# Tuning a minibinder against a halobacterial transport protein

The target is a NitT/TauT family transport system ATP-binding protein from Halobacteria.

Target sequence: MSRSQRSADATDSDDATLELRDIVKYYGKPGQGRVLVLDEIDLDVEPGSFVSLLGPSGCGKTTLMNVVAGLVEPTSGTMRRGGRDVTPDDLSSGYVFQEPRLLEWRTVAENIEFALQARDVPESEWDERIEKYLDMVGLLSDADNYPSRLSGGMKQRVAIARALAIEPEMLLMDEPFSSLDEITAGDLREELLEIWREEDMTVLFVTHDINEAVFLSDYIYMMNEVGEMFARRDVDIERPRHYDDPAVAERETELYTEFHEQVVS

Starting minibinder: SFKEKLDKLVEEGQRKADSEVKKSTKNGEKVDWKKIYKKALKLVKELVGESDDEESIRLVEQSKIYLKPLAL

Folding the sequences together gives this model.
């Protein structure tokens, strides 16, 4: 586990921080009343970290994550890793939406199989991966069910398993628990942290919920409603965390006060 | 409603993508997601029709967001 051994055993760039610099995004055309959505954003995503983007609805946090995912082309700026320019195609990422977007005519297992097929994963590996990742999210016994038989929380577990089955370096999650009841969302957050730890993966997590961000994250990037990244804050709470933990509640209060002072109401 | 139209378009795009992935796999061909995604998006554009109104543009753009990452 030395630094040199880890560097020698890793792929060329997966041990390096993903660095976004001076990311600008406008919508519309120059000279036609274009709208600034991302205002010279800097973002670091350290390998193995759980990072949240926190901000009010419509602030650009989803746009920023979609720049990382390659779903949105920035107007200007750079994305680098290990001192080299990278593109979203150079990153191995899985994506979890707020709505699961499952293939409704396919079973649970077949929804995961679709991702494996689309990523050209060798067919000899499919059964093992499907079993592993469905077991990981507690849905192995539901493998042959169709999405119409599942609760909203179960559908989101399938979407998580689908994203994990391709074994990505980074998991991108866009308010994945916001439409679920609080008990179900709480269970899923705890399971996500267990998966994150066991799989030694990197997570970029978009949320408007400061309690969620503090519970999950190593550090939090804060955006305001005009597309500015105004803070990065380390959470600095030992794991495992619990919602009734005094340290968690205290950190939430500190960051809530700071966040509220910077966000226009 | 916009959401109902979007959900229907995304489903049609997903069905097209699913069919194309299966076809490539059965033929023993390497799956090319960029090519399959473009075929699915082309179907969505055909279903929306050639229109420059804001709703049609938004439907296509939002469909891209949901279709492209199915196999990122």
């Amino acid at each position: 586990m030395s630094r040199s051994q880890r560097s020698a055993d890793a792929t060329d760039s997966d041990d390096a921080t993903l660095e976004l610099r001076d990311i600008v995004k406008y919508y519309g055309k120059p000279g036609q009343g274009r709208v600034l959505v991302l205002d010279e954003i800097d973002l670091d995503v350290e390998p193995g970290s759980f990072v949240s983007l926190l901000g009010p609805s419509g602030c650009g946090k989803t746009t920023l994550m979609n720049v990382v995912a390659g779903l949105v082309e920035p107007t200007s700026g750079t994305m680098r890793r290990g001192g080299r320019d990278v593109t979203p195609d150079d990153l191995s990422s899985g994506y979890v939406f707020q709505e699961p977007r499952l293939l409704e005519w396919r079973t649970v297992a077949e929804n995961i199989e679709f991702a494996l097929q689309a990523r050209d994963v060798p067919e000899s590996e499919w059964d093992e991966r499907i079993e592993k990742y469905l077991d990981m999210v507690g849905l192995l016994s539901d493998a042959d069910n169709y999405p119409s038989r599942l609760s909203g929380g179960m559908k989101q577990r399938v979407a998580i398993a689908r994203a994990l089955a391709i074994e990505p370096e980074m998991l991108l999650m866009d308010e994945p628990f916001s439409s679920l009841d609080e008990i179900t969302a709480g269970d899923l957050r705890e399971e996500l942290l267990e998966i994150w730890r066991e799989e030694d993966m990197t997570v970029l997590f978009v949320t408007h919920d400061i309690n969620e961000a503090v519970f999950l994250s190593d550090y939090i990037y804060m955006m305001n409603e005009v597309g500015e990244m105004f803070a990065r804050r380390d959470v600095d709470i030992e794991r495992p965390r619990h919602y009734d933990d005094p340290a968690v509640a205290e950190r939430e209060t500190e960051l809530y006060t700071e966040f509220h002072e910077q966000v226009v109401s | 409603s916009f959401k109902e139209k979007l959900d229907k378009l995304v489903e049609e795009g997903q069905r097209k993508a699913d069919s194309e992935v299966k076809k490539s796999t059965k033929n023993g061909e390497k799956v090319d997601w960029k090519k399959i995604y473009k075929k699915a998006l082309k179907l969505v554009k055909e279903l929306v029709g050639e229109s420059d109104d804001e709703e049609s543009i938004r439907l296509v753009e939002q469909s891209k967001i949901y279709l492209k990452p199915l196999a990122l």

All structures and effects described here were computed with a structural model and have not been verified by measurement.

## Helices 1 and 2 at the target's Phe114 and Trp105

The first candidate changed binder alanine 17 to tyrosine and tryptophan 33 to leucine, and the predicted complex was far less stable. Ala17, in helix 1, had grazed the target's Phe114, while Trp33, in helix 2, had rested on Phe114 and Ala118. No reliable binding arrangement emerged afterward. Crowding at 17 or lost aromatic surface at 33 could be responsible, and the starting sequence remained the working design.

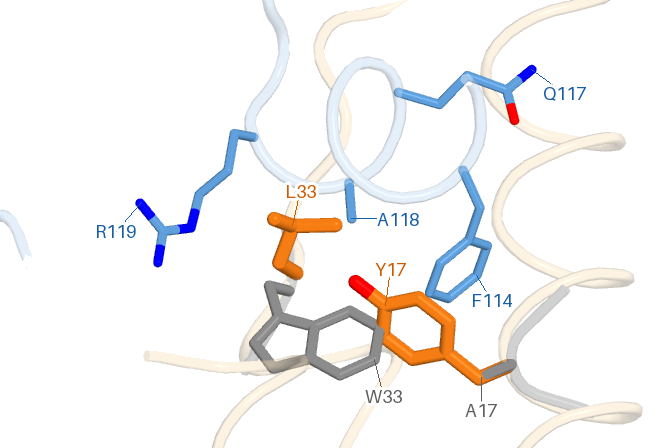
Tryptophan 33 to leucine and alanine 17 to tyrosine, overlaid on the earlier pose near target Phe114 and Ala118, with old side chains gray, new ones orange and target residues blue. These views use one predicted model apiece and draw its polar contacts as dashes; some don't hold up in repeat predictions, and the text doesn't count them.

With aspartate 18 changed to valine in helix 1, modelled binding deteriorated sharply. Asp18 had lain against the target's Leu103, Trp105 and Phe114, with a hydrogen bond to Trp105 and a salt bridge to Arg106. Valine can make neither polar interaction, which likely explains why the model could no longer place the binder with confidence.

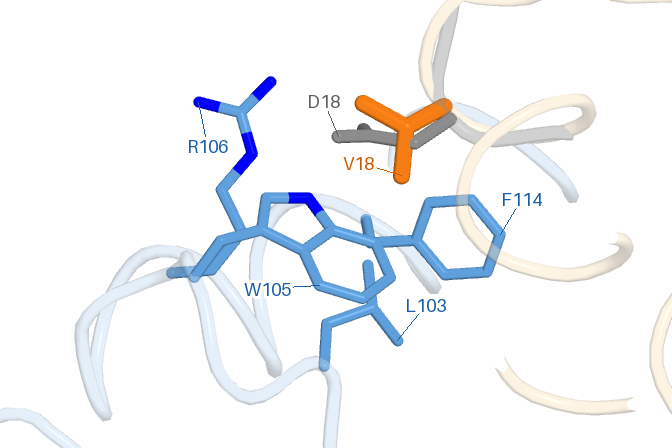
Aspartate 18 to valine, overlaid on the earlier pose beside target Leu103, Trp105, Arg106 and Phe114.

## Around the target's Phe97 and Arg101

After changing aspartate 7 to lysine in helix 1 and tyrosine 66 to phenylalanine in helix 3, the predicted affinity was much lower. Asp7's salt bridge to the target's Arg101 gave way to a glancing contact between two positive residues, and binder Glu11 came off target Trp105. Phe66 kept tyrosine's contacts with target Phe97 and Arg101, so the charge reversal is the likelier, though unproven, cause.

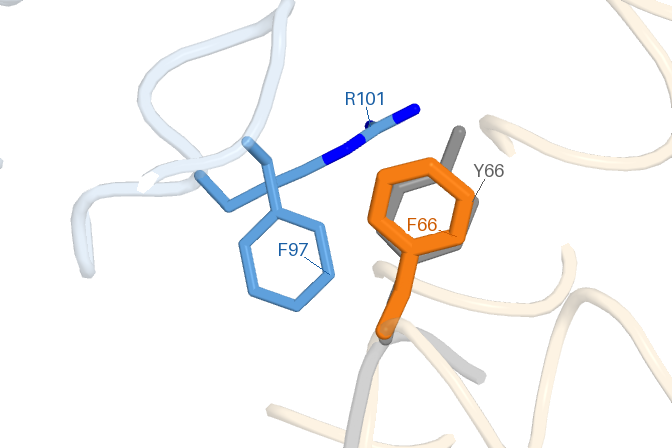
Tyrosine 66 to phenylalanine beside target Phe97 and Arg101.

Changing arginine 58 to glutamate and proline 69 to asparagine, both in helix 3, probably left the binder holding the target more tightly. Position 58 made no lasting contact either way. Pro69 had touched the target's Leu71, Tyr95 and Phe97; Asn69 kept Phe97, which binder Ile65 now also reached. Replacing proline restores a backbone NH and may have let the helix settle, although the two mutations cannot be separated. This became the working design.

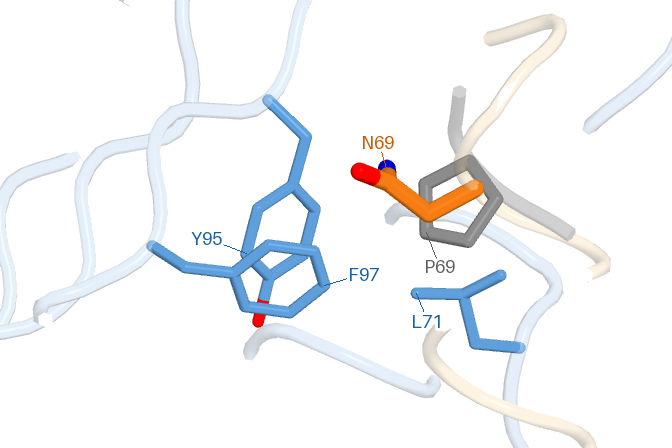
Proline 69 to asparagine among target Leu71, Tyr95 and Phe97.

Following the mutation of tyrosine 66 to leucine, the computed complex was less stable. Leucine still met the target's Phe97 but lost Arg101, despite new contacts from the binder's last two residues to target Ala118 and Tyr95. A flat aromatic ring may be better at spanning both neighbors. Tyr66 stayed.

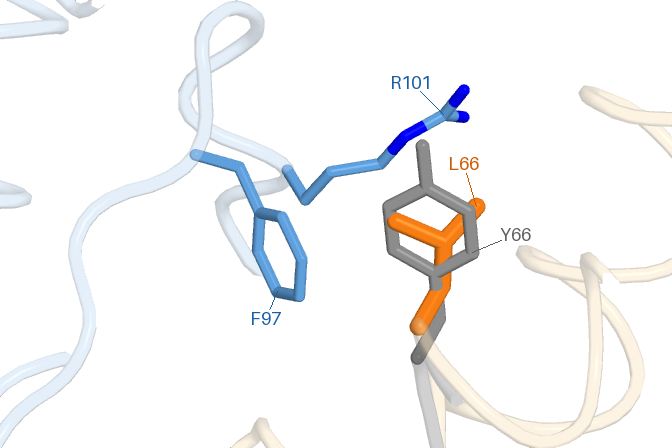
Tyrosine 66 to leucine beside target Phe97 and Arg101.

## The target's Phe114 helix

Predicted binding improved when threonine 25 became isoleucine and tryptophan 33 became phenylalanine. Position 25, in helix 1, only brushed the target's Gln117 before and after. Phe33 kept target Phe114 and Ala118 and added Gln117, while binder Val10 gained contact with Arg101. The smaller ring may sit more snugly on this target helix, though isoleucine could also have contributed. Both mutations joined the working design.

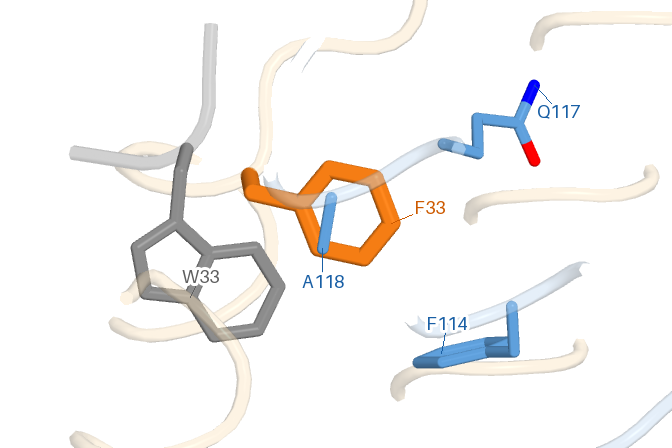
Tryptophan 33 to phenylalanine against target Phe114, Gln117 and Ala118.

## Helix 3 at the target's Leu71 and Tyr95

After changing glutamate 54 to isoleucine and asparagine 69 to threonine, the expected affinity was about the same. Position 54, previously clear of the target, just reached its Lys29. Asn69 by now touched target Leu71 as well as Phe97, and threonine added Tyr95. Binder Val21, Ile25 and Val31 gained packing, but Phe33 lost target Phe114 and Gln117, and Val10 lost Arg101. These changes may have cancelled out, and neither mutation was kept.

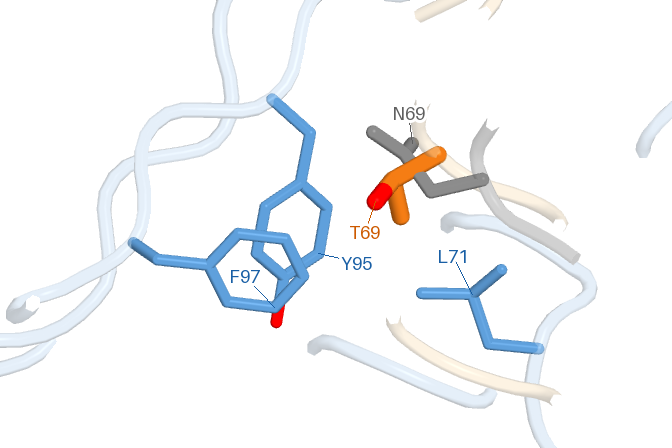
Asparagine 69 to threonine among target Leu71, Tyr95 and Phe97.

Mutating leucine 6 to tyrosine and isoleucine 65 to tryptophan probably left the binder attached far more weakly. Leu6, in helix 1, had skimmed the target's Arg101, and Ile65, in helix 3, had nestled against target Leu71 and Phe97. The model found no convincing pose for the pair. Either larger ring might have been too bulky for its site.

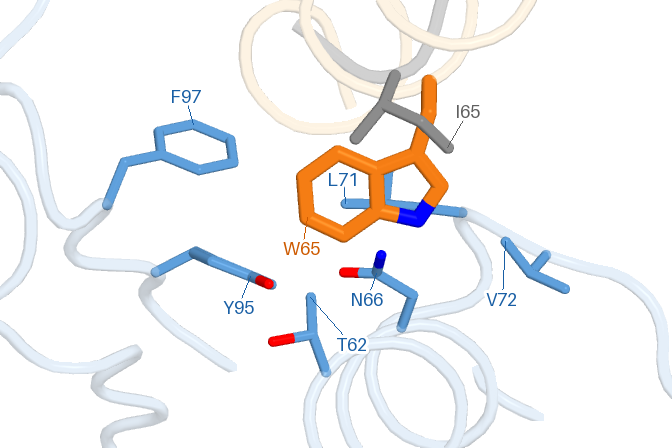
Isoleucine 65 to tryptophan, overlaid on the earlier pose near target Asn66, Leu71, Val72 and Phe97.

## The target loop from Arg101 to Arg106

With aspartate 18 changed to tyrosine and tyrosine 66 to methionine, the modelled complex was much less stable. Tyr18 lay against the target's Leu103, Arg106 and Phe114 and hydrogen-bonded to Arg106, but gave up the salt bridge and the bond to Trp105. Met66 lost target Phe97 and scarcely reached Arg101. The binder shifted, and its Val10 and Phe33 lost packing too. Both replacements removed interactions that had seemed useful, so either may have contributed.

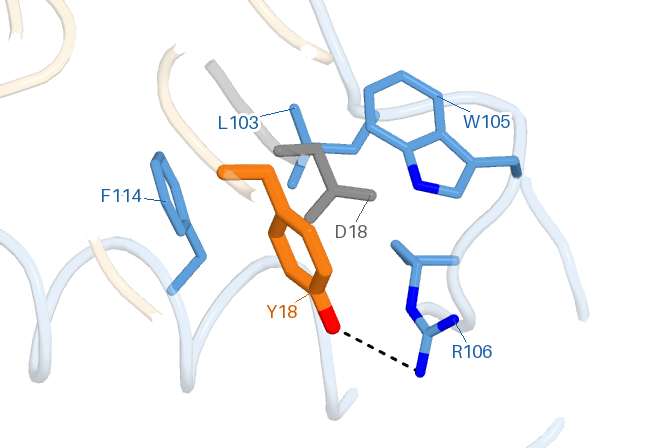
Aspartate 18 to tyrosine beside target Leu103, Trp105, Arg106 and Phe114.

## The ends of the binder and helix 2

Computed binding improved after alanine 71 became leucine at the end of helix 3. Alanine had made only slight contact with the target's Ala118, whereas leucine reached Phe114, plausibly burying more of that hydrophobic ring. Binder Lys68 moved its hydrogen bond from the backbone of target Gly70 to that of target Leu71, and binder Leu72 lost its backbone bond to Arg119. The mutation entered the working design.

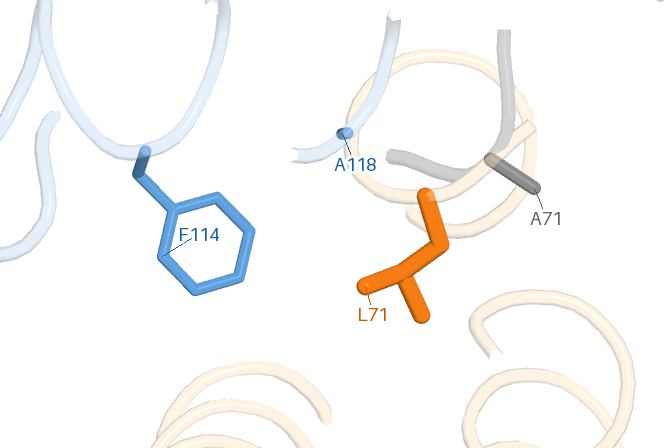
Alanine 71 to leucine near target Phe114 and Ala118.

After changing phenylalanine 33 to threonine and binder leucine 71 to methionine, the predicted affinity was lower. Met71 still met the target's Phe114, but Thr33 retained only a faint contact with Ala118 from the patch phenylalanine had covered. Binder Val10 and Leu70 also lost packing, while Val21 gained some. The missing ring is the likelier cause, and the pair was dropped.

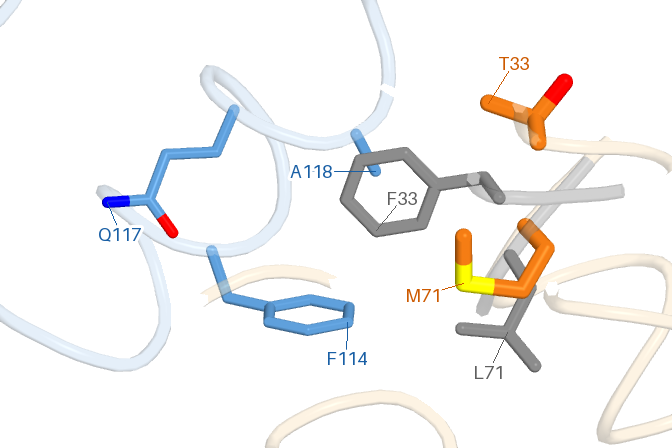
Phenylalanine 33 to threonine and binder leucine 71 to methionine near target Phe114, Gln117 and Ala118.

Changing lysine 3 to arginine in helix 1 and binder leucine 71 to tryptophan probably loosened binding a great deal. Arg3 lost lysine's salt bridge to the target's Glu99, and Trp71 left Phe114, merely grazing Ala118. Binder Ile65, Lys68 and Leu70 each lost a contact as well, suggesting that the large ring unsettled the end of helix 3.

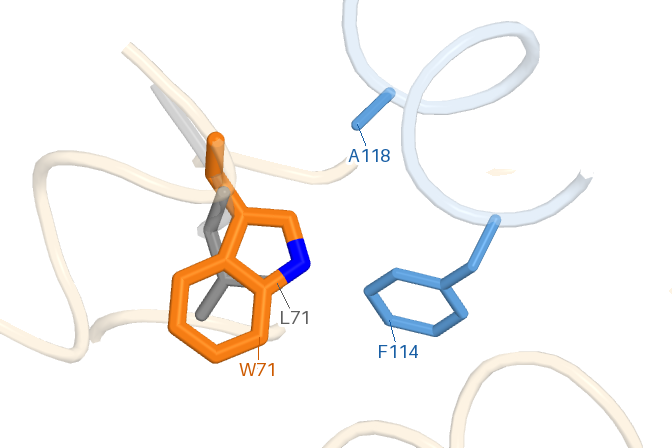
Binder leucine 71 to tryptophan near target Phe114 and Ala118.

With lysine 3 changed to arginine alone, the predicted complex was about as stable as the working design's. The salt bridge to target Glu99 again dwindled to a light touch, and binder Val10 came off Arg101. That bridge therefore seems dispensable, which points to tryptophan as the main problem in the previous candidate. Lys3 stayed.

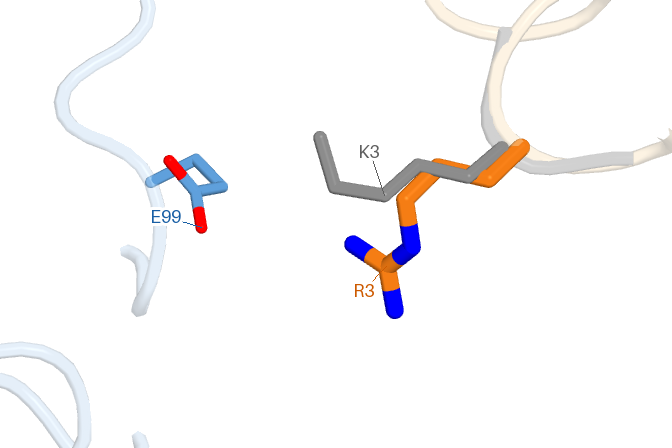
Lysine 3 to arginine beside target Glu99.

## Polar contacts at the target's Asp120 and Arg101

Modelled binding deteriorated when lysine 30 became tyrosine and asparagine 69 became histidine. Lys30, in the loop between helices 1 and 2, had formed a salt bridge with the target's Asp120; tyrosine found no stable partner. His69 kept asparagine's contacts with target Leu71 and Phe97 and its backbone bond to Arg119, and added packing on Tyr95 and a hydrogen bond to that residue's backbone. The lost bridge may have outweighed these gains, or histidine may have fitted less comfortably. Neither mutation was kept.

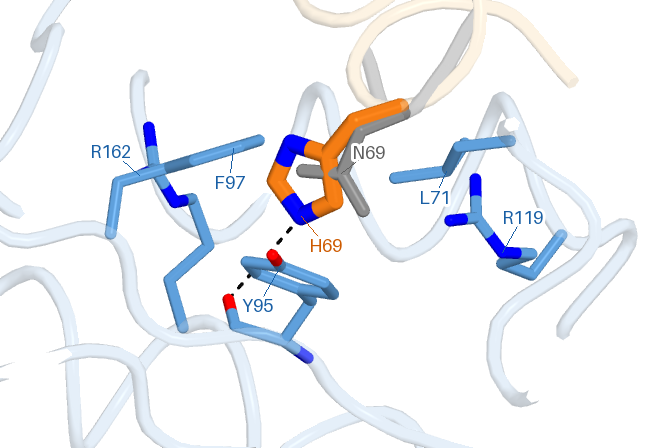
Asparagine 69 to histidine among target Leu71, Tyr95, Phe97 and Arg119.

After changing glutamine 14 to glutamate in helix 1, the expected affinity was essentially unchanged. Both residues lay against the target's Leu103 and Trp105. A hydrogen bond to the backbone of target Arg101 was exchanged for a salt bridge with that arginine, apparently an even trade, and binder Lys68 lost its backbone partner. Gln14 was retained.

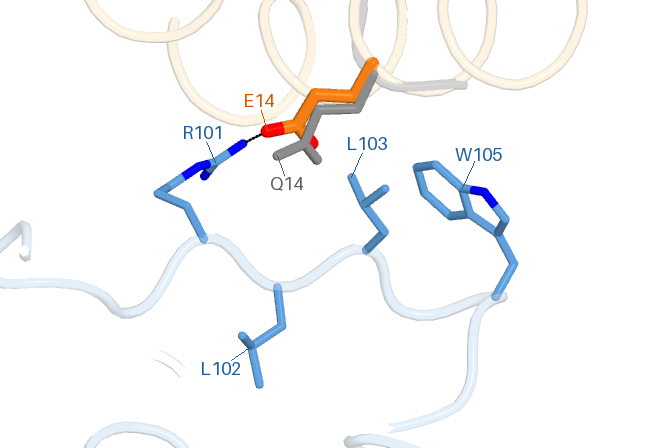
Glutamine 14 to glutamate beside target Arg101, Leu103 and Trp105.

## The whole interface

The best design carried threonine 25 to isoleucine, tryptophan 33 to phenylalanine, arginine 58 to glutamate, proline 69 to asparagine and alanine 71 to leucine. It was predicted to bind far better than the start, with a confidently modelled interface.

Final sequence: SFKEKLDKLVEEGQRKADSEVKKSIKNGEKVDFKKIYKKALKLVKELVGESDDEESIELVEQSKIYLKNLLL

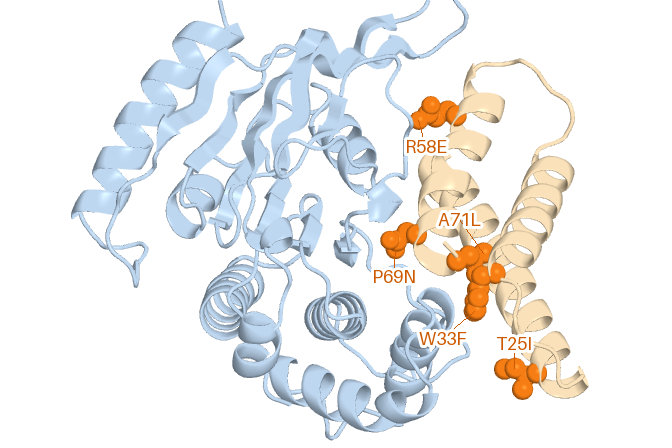
The final complex, with the target pale blue, the binder pale orange and side chains that differ from the start as orange spheres.

The predictions favored a binder that covered the target's Phe114 helix with moderately sized hydrophobic groups: phenylalanine at 33 and leucine at 71, supported by Val21 and Leu70. Around the target's Leu71 and Phe97, they favored isoleucine at binder position 65, tyrosine at 66 and a small polar residue such as asparagine at 69.

On the polar side, they favored aspartate at 18 facing target Trp105 and Arg106. With less certainty, because these were only changed in pairs, they favored aspartate at 7 facing Arg101 and lysine at 30 facing Asp120. Binder position 3 accepted lysine or arginine, and 14 accepted glutamine or glutamate.

The changes to avoid were removing the charge at 18, replacing the ring at 66 with an aliphatic chain and putting tryptophan at 71. Candidates with leucine or threonine at 33, or with large rings at 6, 17 or 65, also fared poorly in the model, though each carried a second mutation.